Client: The target is Cupin 2 conserved barrel domain-containing protein.

Target sequence: MMKYTLLSALLITSTSSFAATKAKKEILLDNADVEVIRATYPAGSESGVHTHIYANRVVYFVKGGKLAITPEDTSKPVRIITVKDGQTLYMPGGTHNVKNIGNSEIIIVETEIKNSKL

Starting minibinder: QREEDVRTYRRLLRGASSPVDAYRNAIERMEIAVRSLRSALEAGDENHMPPGMEGQAREVLRLLERATRRAQAELRRREAQ

Computed backbone of the complex, before any changes:
């Protein structure tokens, strides 16, 4: 009768170790011209595959770190970027997954421009 | 100006106390994005944008500046109410 008690305890411990893997996204402003989003990436978290339908994004790093960007198009390489606090990147739209491969939280504020015809 | 903008963003992480404050905070983020993108383009630093994307980024800067001015005008209307 004692054998099942030990197994249950181990399973509970194991599942707790792997619980939080998704980044959080919060829409801060959405008007006719732009969408402003805050994305928070705990260490080891990822966005999941997602599509930016607008062609142009301005990405500001409130807290920098190391990201791996994996395009859905498997013919294209994974892009590794390391950015500092306060750094800004211009990024095009597209479909990708973003993973925080560093040891610290990353906080991004993205401004997506709704006019894709430039 | 970069260090000041980082401090402003960190202050904004603490959130907003009202819907108007939330709108104001979002505009401050847009203003920082404008300044940061303009600075990157003036410096010609390709670490701030993918290679070959400078022309696209300059057009985006113009669009973002316009969007920011329109949002600032809307904020002023909301604050007057």

Consultant: All structures and binding effects here come from computation rather than measurement.

Client: The first trial is V6L+R29L. What happens?

Consultant: Binder Val6 grazes target Tyr60, Asp85 and Gly86, while Arg29 lies against target Leu28 and Val109, near positively charged Arg38. Predicted affinity increases, making this the current lead. Leu6 packs against the residues valine grazed, plus target Val62, and Leu29 only brushes target Leu28. Fuller packing, relief of charge repulsion or both could explain it.

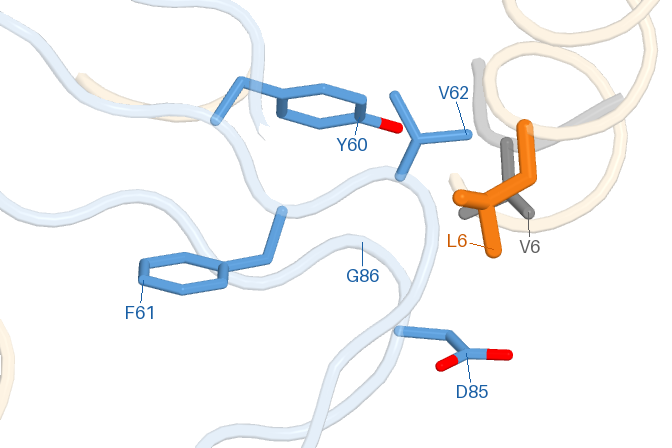
V6L, old side chain gray and new orange, with target Tyr60, Val62, Asp85 and Gly86 in blue. Dashes in these pictures mark polar contacts in a single prediction; the text goes by what most predictions agree on, which may be fewer bonds.

Client: What about L6I+R70D?

Consultant: Binder Leu6 has those new contacts, and Arg70 forms a salt bridge with target Asp33. The pair scores below the current lead. Ile6 loses target Tyr60 and Val62, and Asp70 puts a negative charge beside Asp33. Either could be costly.

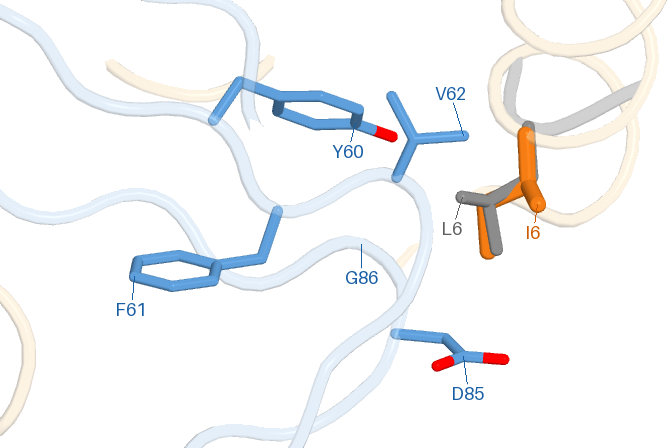
L6I beside target Tyr60, Val62, Asp85 and Gly86.

Client: And L37F+R70K?

Consultant: Binder Leu37 rests on target Val58, and Arg70 pairs with target Asp33. Predicted affinity is about unchanged, so neither mutation is kept. Phe37 also reaches target Thr88 and Tyr90, and Lys70 preserves the salt bridge. The extra contacts bring no evident benefit.

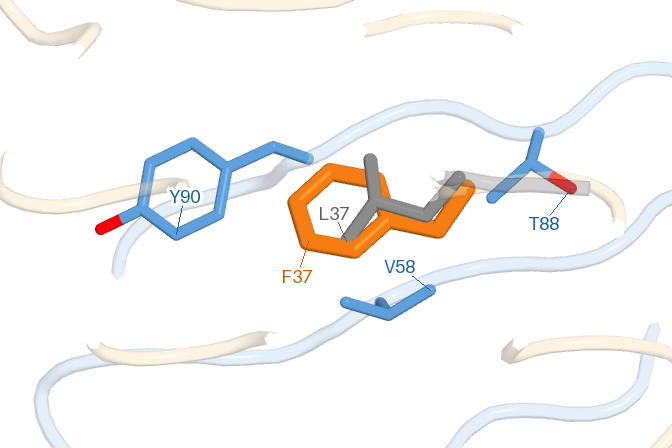
L37F with target Val58, Thr88 and Tyr90.

Client: How does A26L+P50D fare?

Consultant: Binder Ala26 touches target Leu29, and Pro50, in the binder's loop, sits against target Tyr90. This is a predicted loss. Leu26 adds target Leu28 and Asp50 forms a salt bridge with target Arg79, but the proline packing disappears, as does the backbone hydrogen bond between binder His48 and target Tyr90. Disturbing the loop may outweigh the additions.

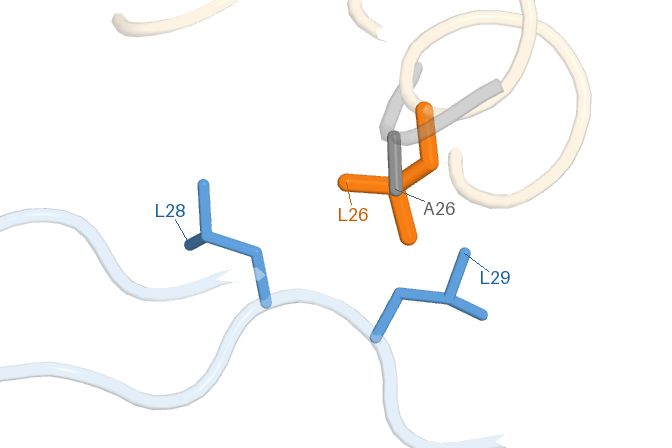
A26L beside target Leu28 and Leu29.

Client: What does A26V+I27V do?

Consultant: Binder Ala26 meets target Leu29, while Ile27 has no steady target contact. Predicted affinity decreases. Val26 reaches target Leu28 too, and Val27 stays off the interface. Position 26 may prefer a small residue, or valines may suit this helix poorly, but neither mutation is tested alone.

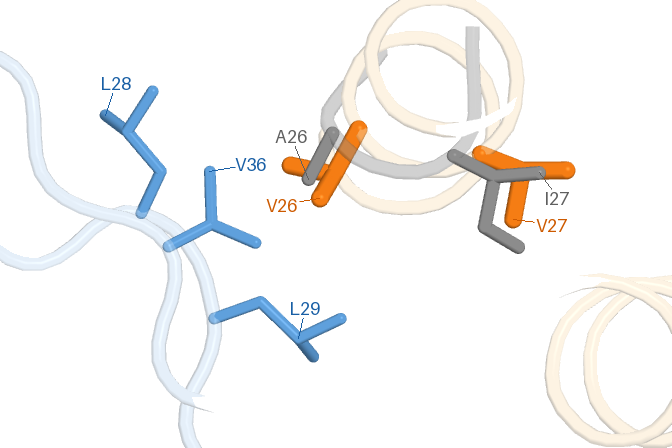
A26V+I27V with target Leu28, Leu29 and Val36.

Client: What comes of R10K+A57W?

Consultant: Binder Arg10 bridges to target Asp85 and hydrogen-bonds to the Val62 backbone, and Ala57 touches target Tyr90. The variant scores level with the current lead, which stays. Lys10 has no stable partner and Trp57 still meets Tyr90. Binder His48 trades its backbone bond for contacts with target Gln87 and Leu89, so gains and losses may cancel.

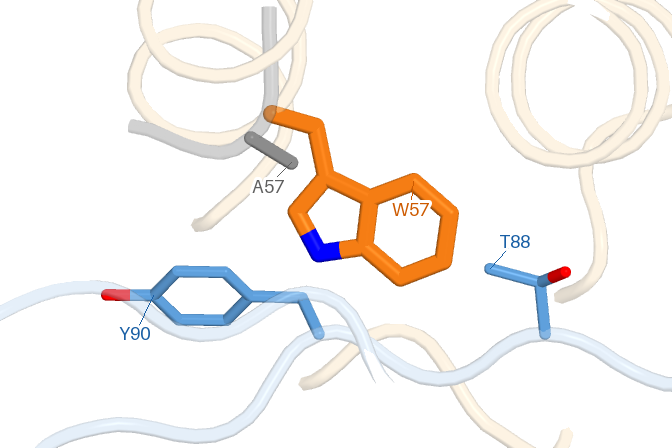
A57W near target Thr88 and Tyr90.

Client: And Q56Y+R70H?

Consultant: Binder Gln56 hydrogen-bonds to target Asn56 and leans on Tyr90, while Arg70 pairs with target Asp33. The predicted loss is large. The binder can no longer be placed reliably on the target, so there are no contacts to explain why.

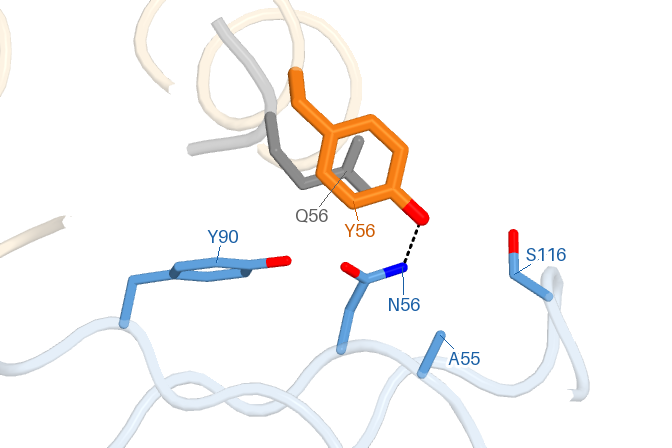
Q56Y with target Ala55, Asn56, Tyr90 and Ser116.

Client: What about I32M+A67E?

Consultant: Binder Ile32 lies against target Tyr60, and Ala67 against target Asp33. This trial scores below the current lead. Met32 adds target Val109, but Glu67 brings a like charge to Asp33, and binder Leu6 loses most of its packing. Repulsion is plausible, though the lost packing may also matter.

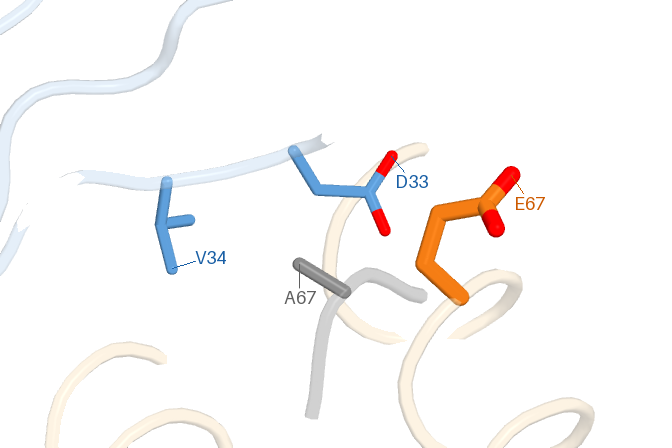
A67E beside target Asp33 and Val34.

Client: How does L13G+A22L compare?

Consultant: Binder Leu13 packs against target Arg38, Val62 and Val109, with its backbone bonded to Arg38. Binder Ala22 makes no lasting contact. Predicted affinity holds about steady, and the current lead stays. Gly13 only skims Arg38 and Leu22 remains off the target. The backbones of binder Tyr9 and Leu12 now bond to Arg38, perhaps compensating.

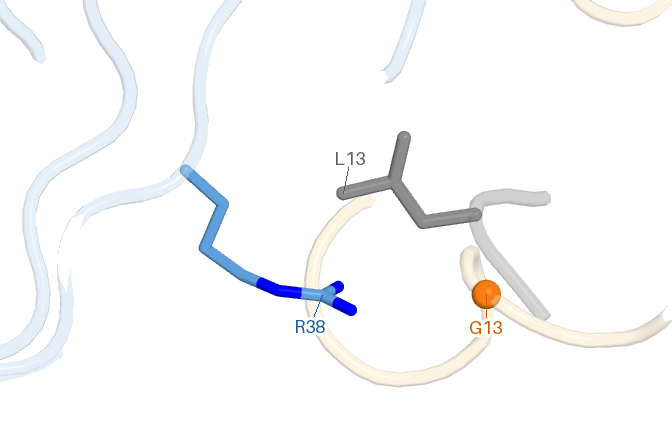
L13G near target Arg38, with the old binder laid onto the new pose.

Client: What happens with R10E+H48G?

Consultant: Binder Arg10 engages target Asp85 and Val62, and His48 pairs backbone to backbone with target Tyr90. There is no clear predicted change, so neither is kept. Glu10 has no steady contact, Gly48 grazes target Leu89, and the binder's loop loses some Tyr90 packing. The contacts do not readily explain this tolerance.

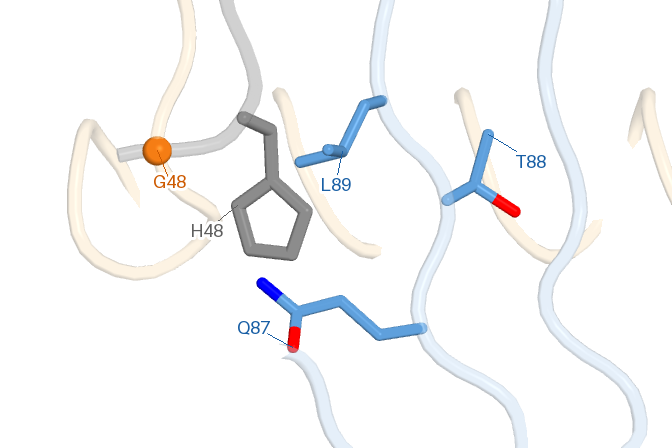
H48G with target Gln87, Thr88 and Leu89.

Client: And Y9A+N47S?

Consultant: Binder Tyr9 packs against target Tyr60, Val62 and Val109, while Asn47 brushes target Gln87 and Leu89. The predicted gain is large, and this becomes the current lead. Ala9 keeps only Tyr60, and Ser47 hardly reaches Leu89. Binder Leu29 now meets target Val109, and Arg70 adds packing against target Asp33. Removing a bulky ring may let the helices settle better, although the serine's share cannot be separated.

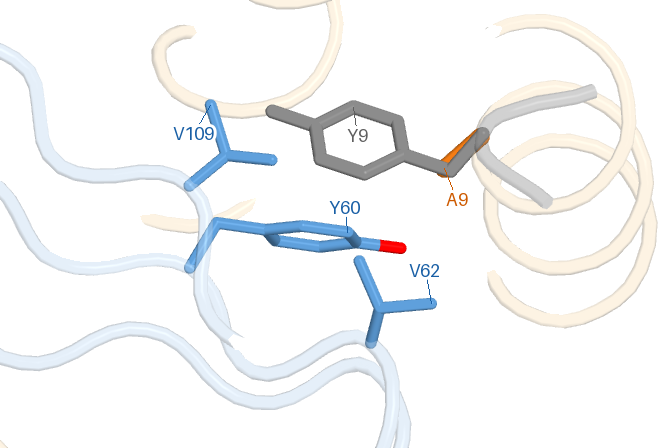
Y9A beside target Tyr60, Val62 and Val109.

Client: What does L37G+R70A do?

Consultant: Binder Leu37 contacts target Val58, and Arg70 has its packing and salt bridge with target Asp33. The result scores about the same as the current lead and is set aside. Ala70 scarcely meets Asp33, but the Gly37 backbone bonds to target Tyr90 and binder Met53 reaches target Met91, possibly offsetting the losses.

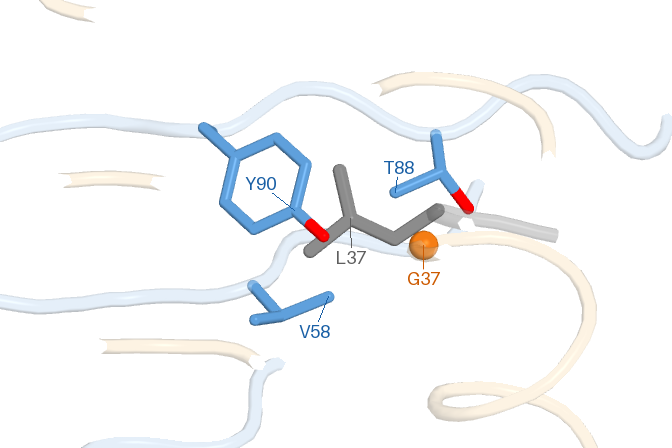
L37G with target Val58, Thr88 and Tyr90.

Client: How about L29M+V60I?

Consultant: Binder Leu29 rests on target Val109, and Val60 on target Asn56, Tyr90 and Ile113. Predicted affinity decreases. Met29 adds target Tyr60 and Ile60 keeps the same partners, while binder Met53 loses target Pro92. Crowding is possible, but the contacts do not settle it.

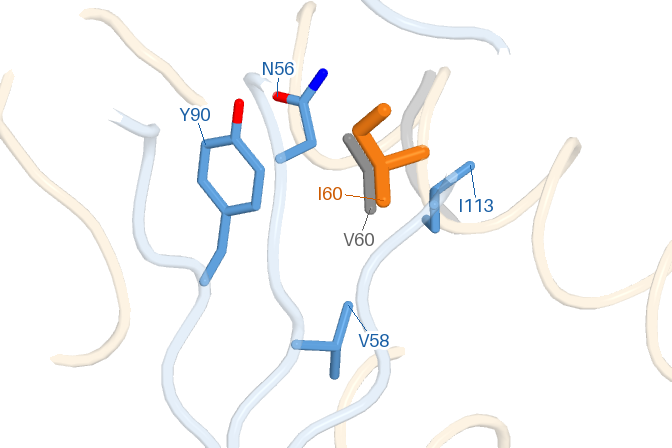
V60I among target Asn56, Val58, Tyr90 and Ile113.

Client: What follows from L6E+L13P?

Consultant: Binder Leu6 touches target Val62 and Asp85, and Leu13 touches target Arg38, Val62 and Val109. Predicted affinity is essentially unchanged, so the current lead stands. Glu6 has no steady partner and Pro13 shifts to target Leu28. Binder Arg14 gains a salt bridge with target Glu26 and backbone bonds to Glu26 and Arg38, suggesting that this end of the helix can find another fit.

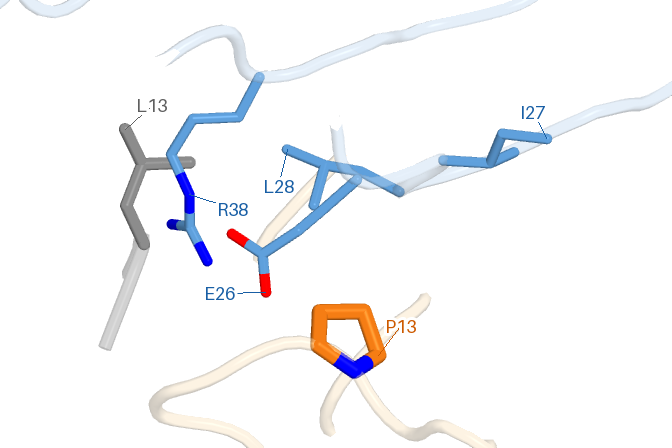
L13P near target Glu26, Leu28 and Arg38, with the old binder laid onto the new pose.

Client: And D5S+L64F?

Consultant: Binder Asp5 grazes target Tyr60, and Leu64 sits on target Val58. Neither a gain nor a loss is predicted, and the pair is dropped. Ser5 still grazes Tyr60, while Phe64 extends to target Thr111 and Ile113. There seems to be room for a ring, without an obvious reward.

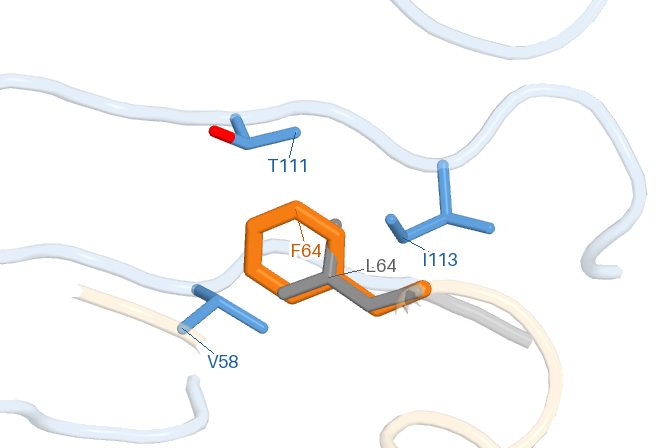
L64F beside target Val58, Thr111 and Ile113.

Client: How does L6V+V60A fare?

Consultant: Binder Leu6 contacts target Val62 and Asp85, and Val60 contacts target Asn56, Tyr90 and Ile113. This scores above the current lead and replaces it. Val6, the starting residue, keeps Asp85, and Ala60 keeps Asn56 and Tyr90. Binder Ala9 moves from target Tyr60 to Val62, and Arg2 reaches target Gly86. Less bulk at position 60 may ease the fit, consistent with the isoleucine trial, but both results involve a second mutation.

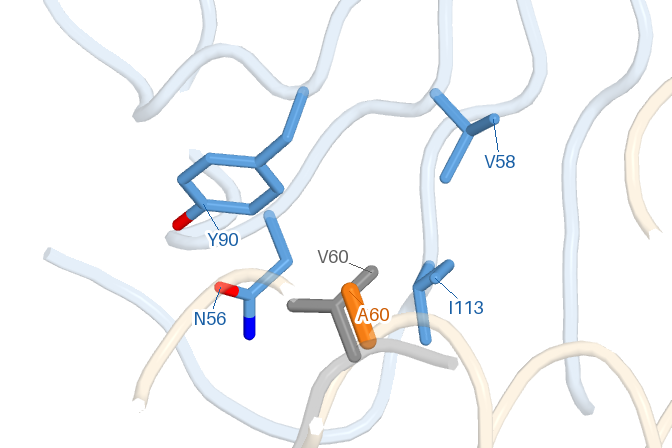
V60A among target Asn56, Val58, Tyr90 and Ile113.

Client: What about R10V+Q56F?

Consultant: Binder Arg10 bridges to target Asp85, and Gln56 leans on target Tyr90. Predicted affinity stays about level, and neither is kept. Val10 only brushes target Val62, while Phe56 retains Tyr90. The salt bridge again looks dispensable, and an aromatic ring at 56 seems insufficient to explain the Q56Y+R70H result.

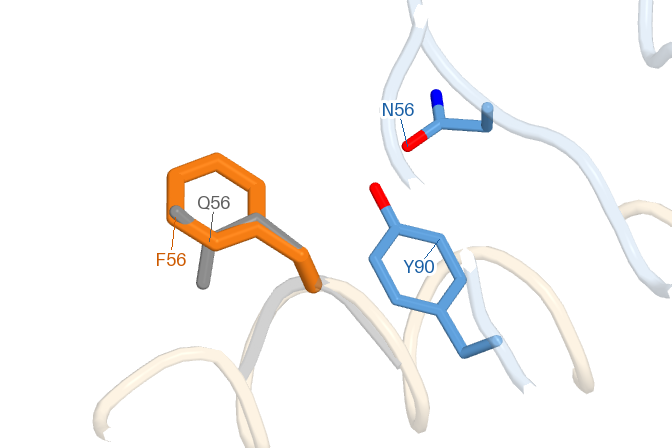
Q56F with target Asn56 and Tyr90.

Client: And L37V+Q56I?

Consultant: Binder Leu37 meets target Val58, and Gln56 meets target Tyr90. The outcome is a predicted loss. Val37 switches to target Thr88 and Ile56 keeps Tyr90, but binder Met49 and Pro50 leave that ring, and Ser36 loses its bond to the Thr88 backbone. Side chains branched near the backbone may fit these helices poorly. Losing Val58 alone is an unlikely cause, since the Gly37 variant tolerates that.

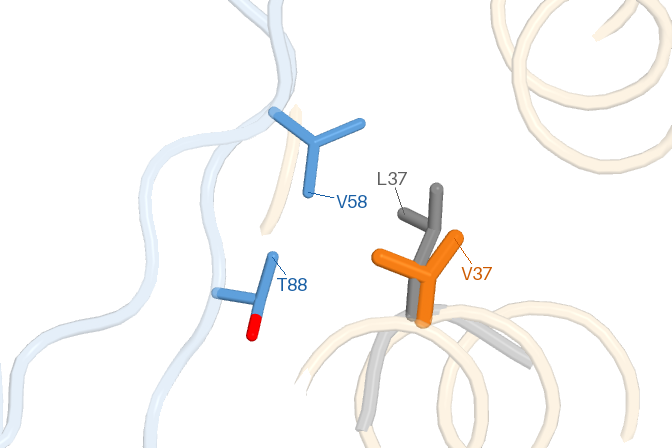
L37V beside target Val58 and Thr88.

Client: Which design is best overall?

Consultant: The one from the L6V+V60A trial. It differs from the start by Y9A+R29L+N47S+V60A and scores far above it, with a confidently predicted interface.

Final sequence: QREEDVRTARRLLRGASSPVDAYRNAIELMEIAVRSLRSALEAGDESHMPPGMEGQAREALRLLERATRRAQAELRRREAQ

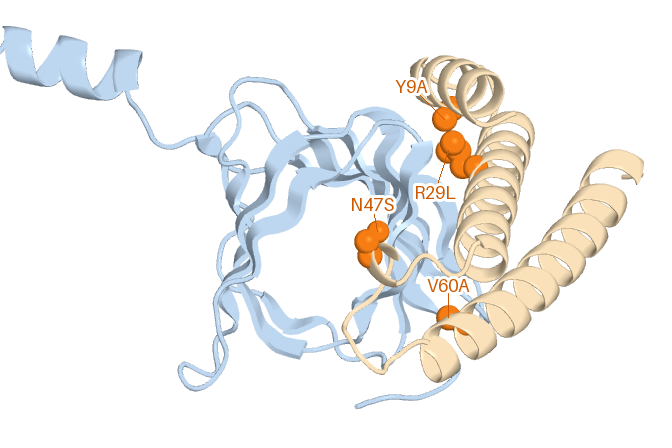
The whole final complex, target pale blue and binder pale orange, with side chains that differ from the start as orange spheres.

Client: What does this target want from a binder?

Consultant: The predictions favor a mostly nonpolar face of modest bulk against the target's strands. Binder Leu13, Leu29 and Ile32 cover the patch formed by target Tyr60, Val62 and Val109. Binder Met30 meets target Val34 and Val36, and Leu37 and Leu64 meet target Val58. Binder Ser36 hydrogen-bonds to target Thr88, while Met49, Pro50 and Met53 gather around target Tyr90, which also bonds to the binder's His48 backbone.

They favor alanine at binder positions 9 and 60, probably also at 26, and leucine at 29, though all of this rests on paired mutations. Extra contacts alone promise little, and the salt bridges from binder Arg10 and Arg70 can go without a clear predicted cost. The predictions lean against acidic residues at binder positions 67 and 70 beside target Asp33, the Q56Y+R70H combination, and new valines or isoleucines at binder positions 26, 37, 56 and 60. Loosening the loop around target Tyr90 also looks risky, although some variants tolerate it.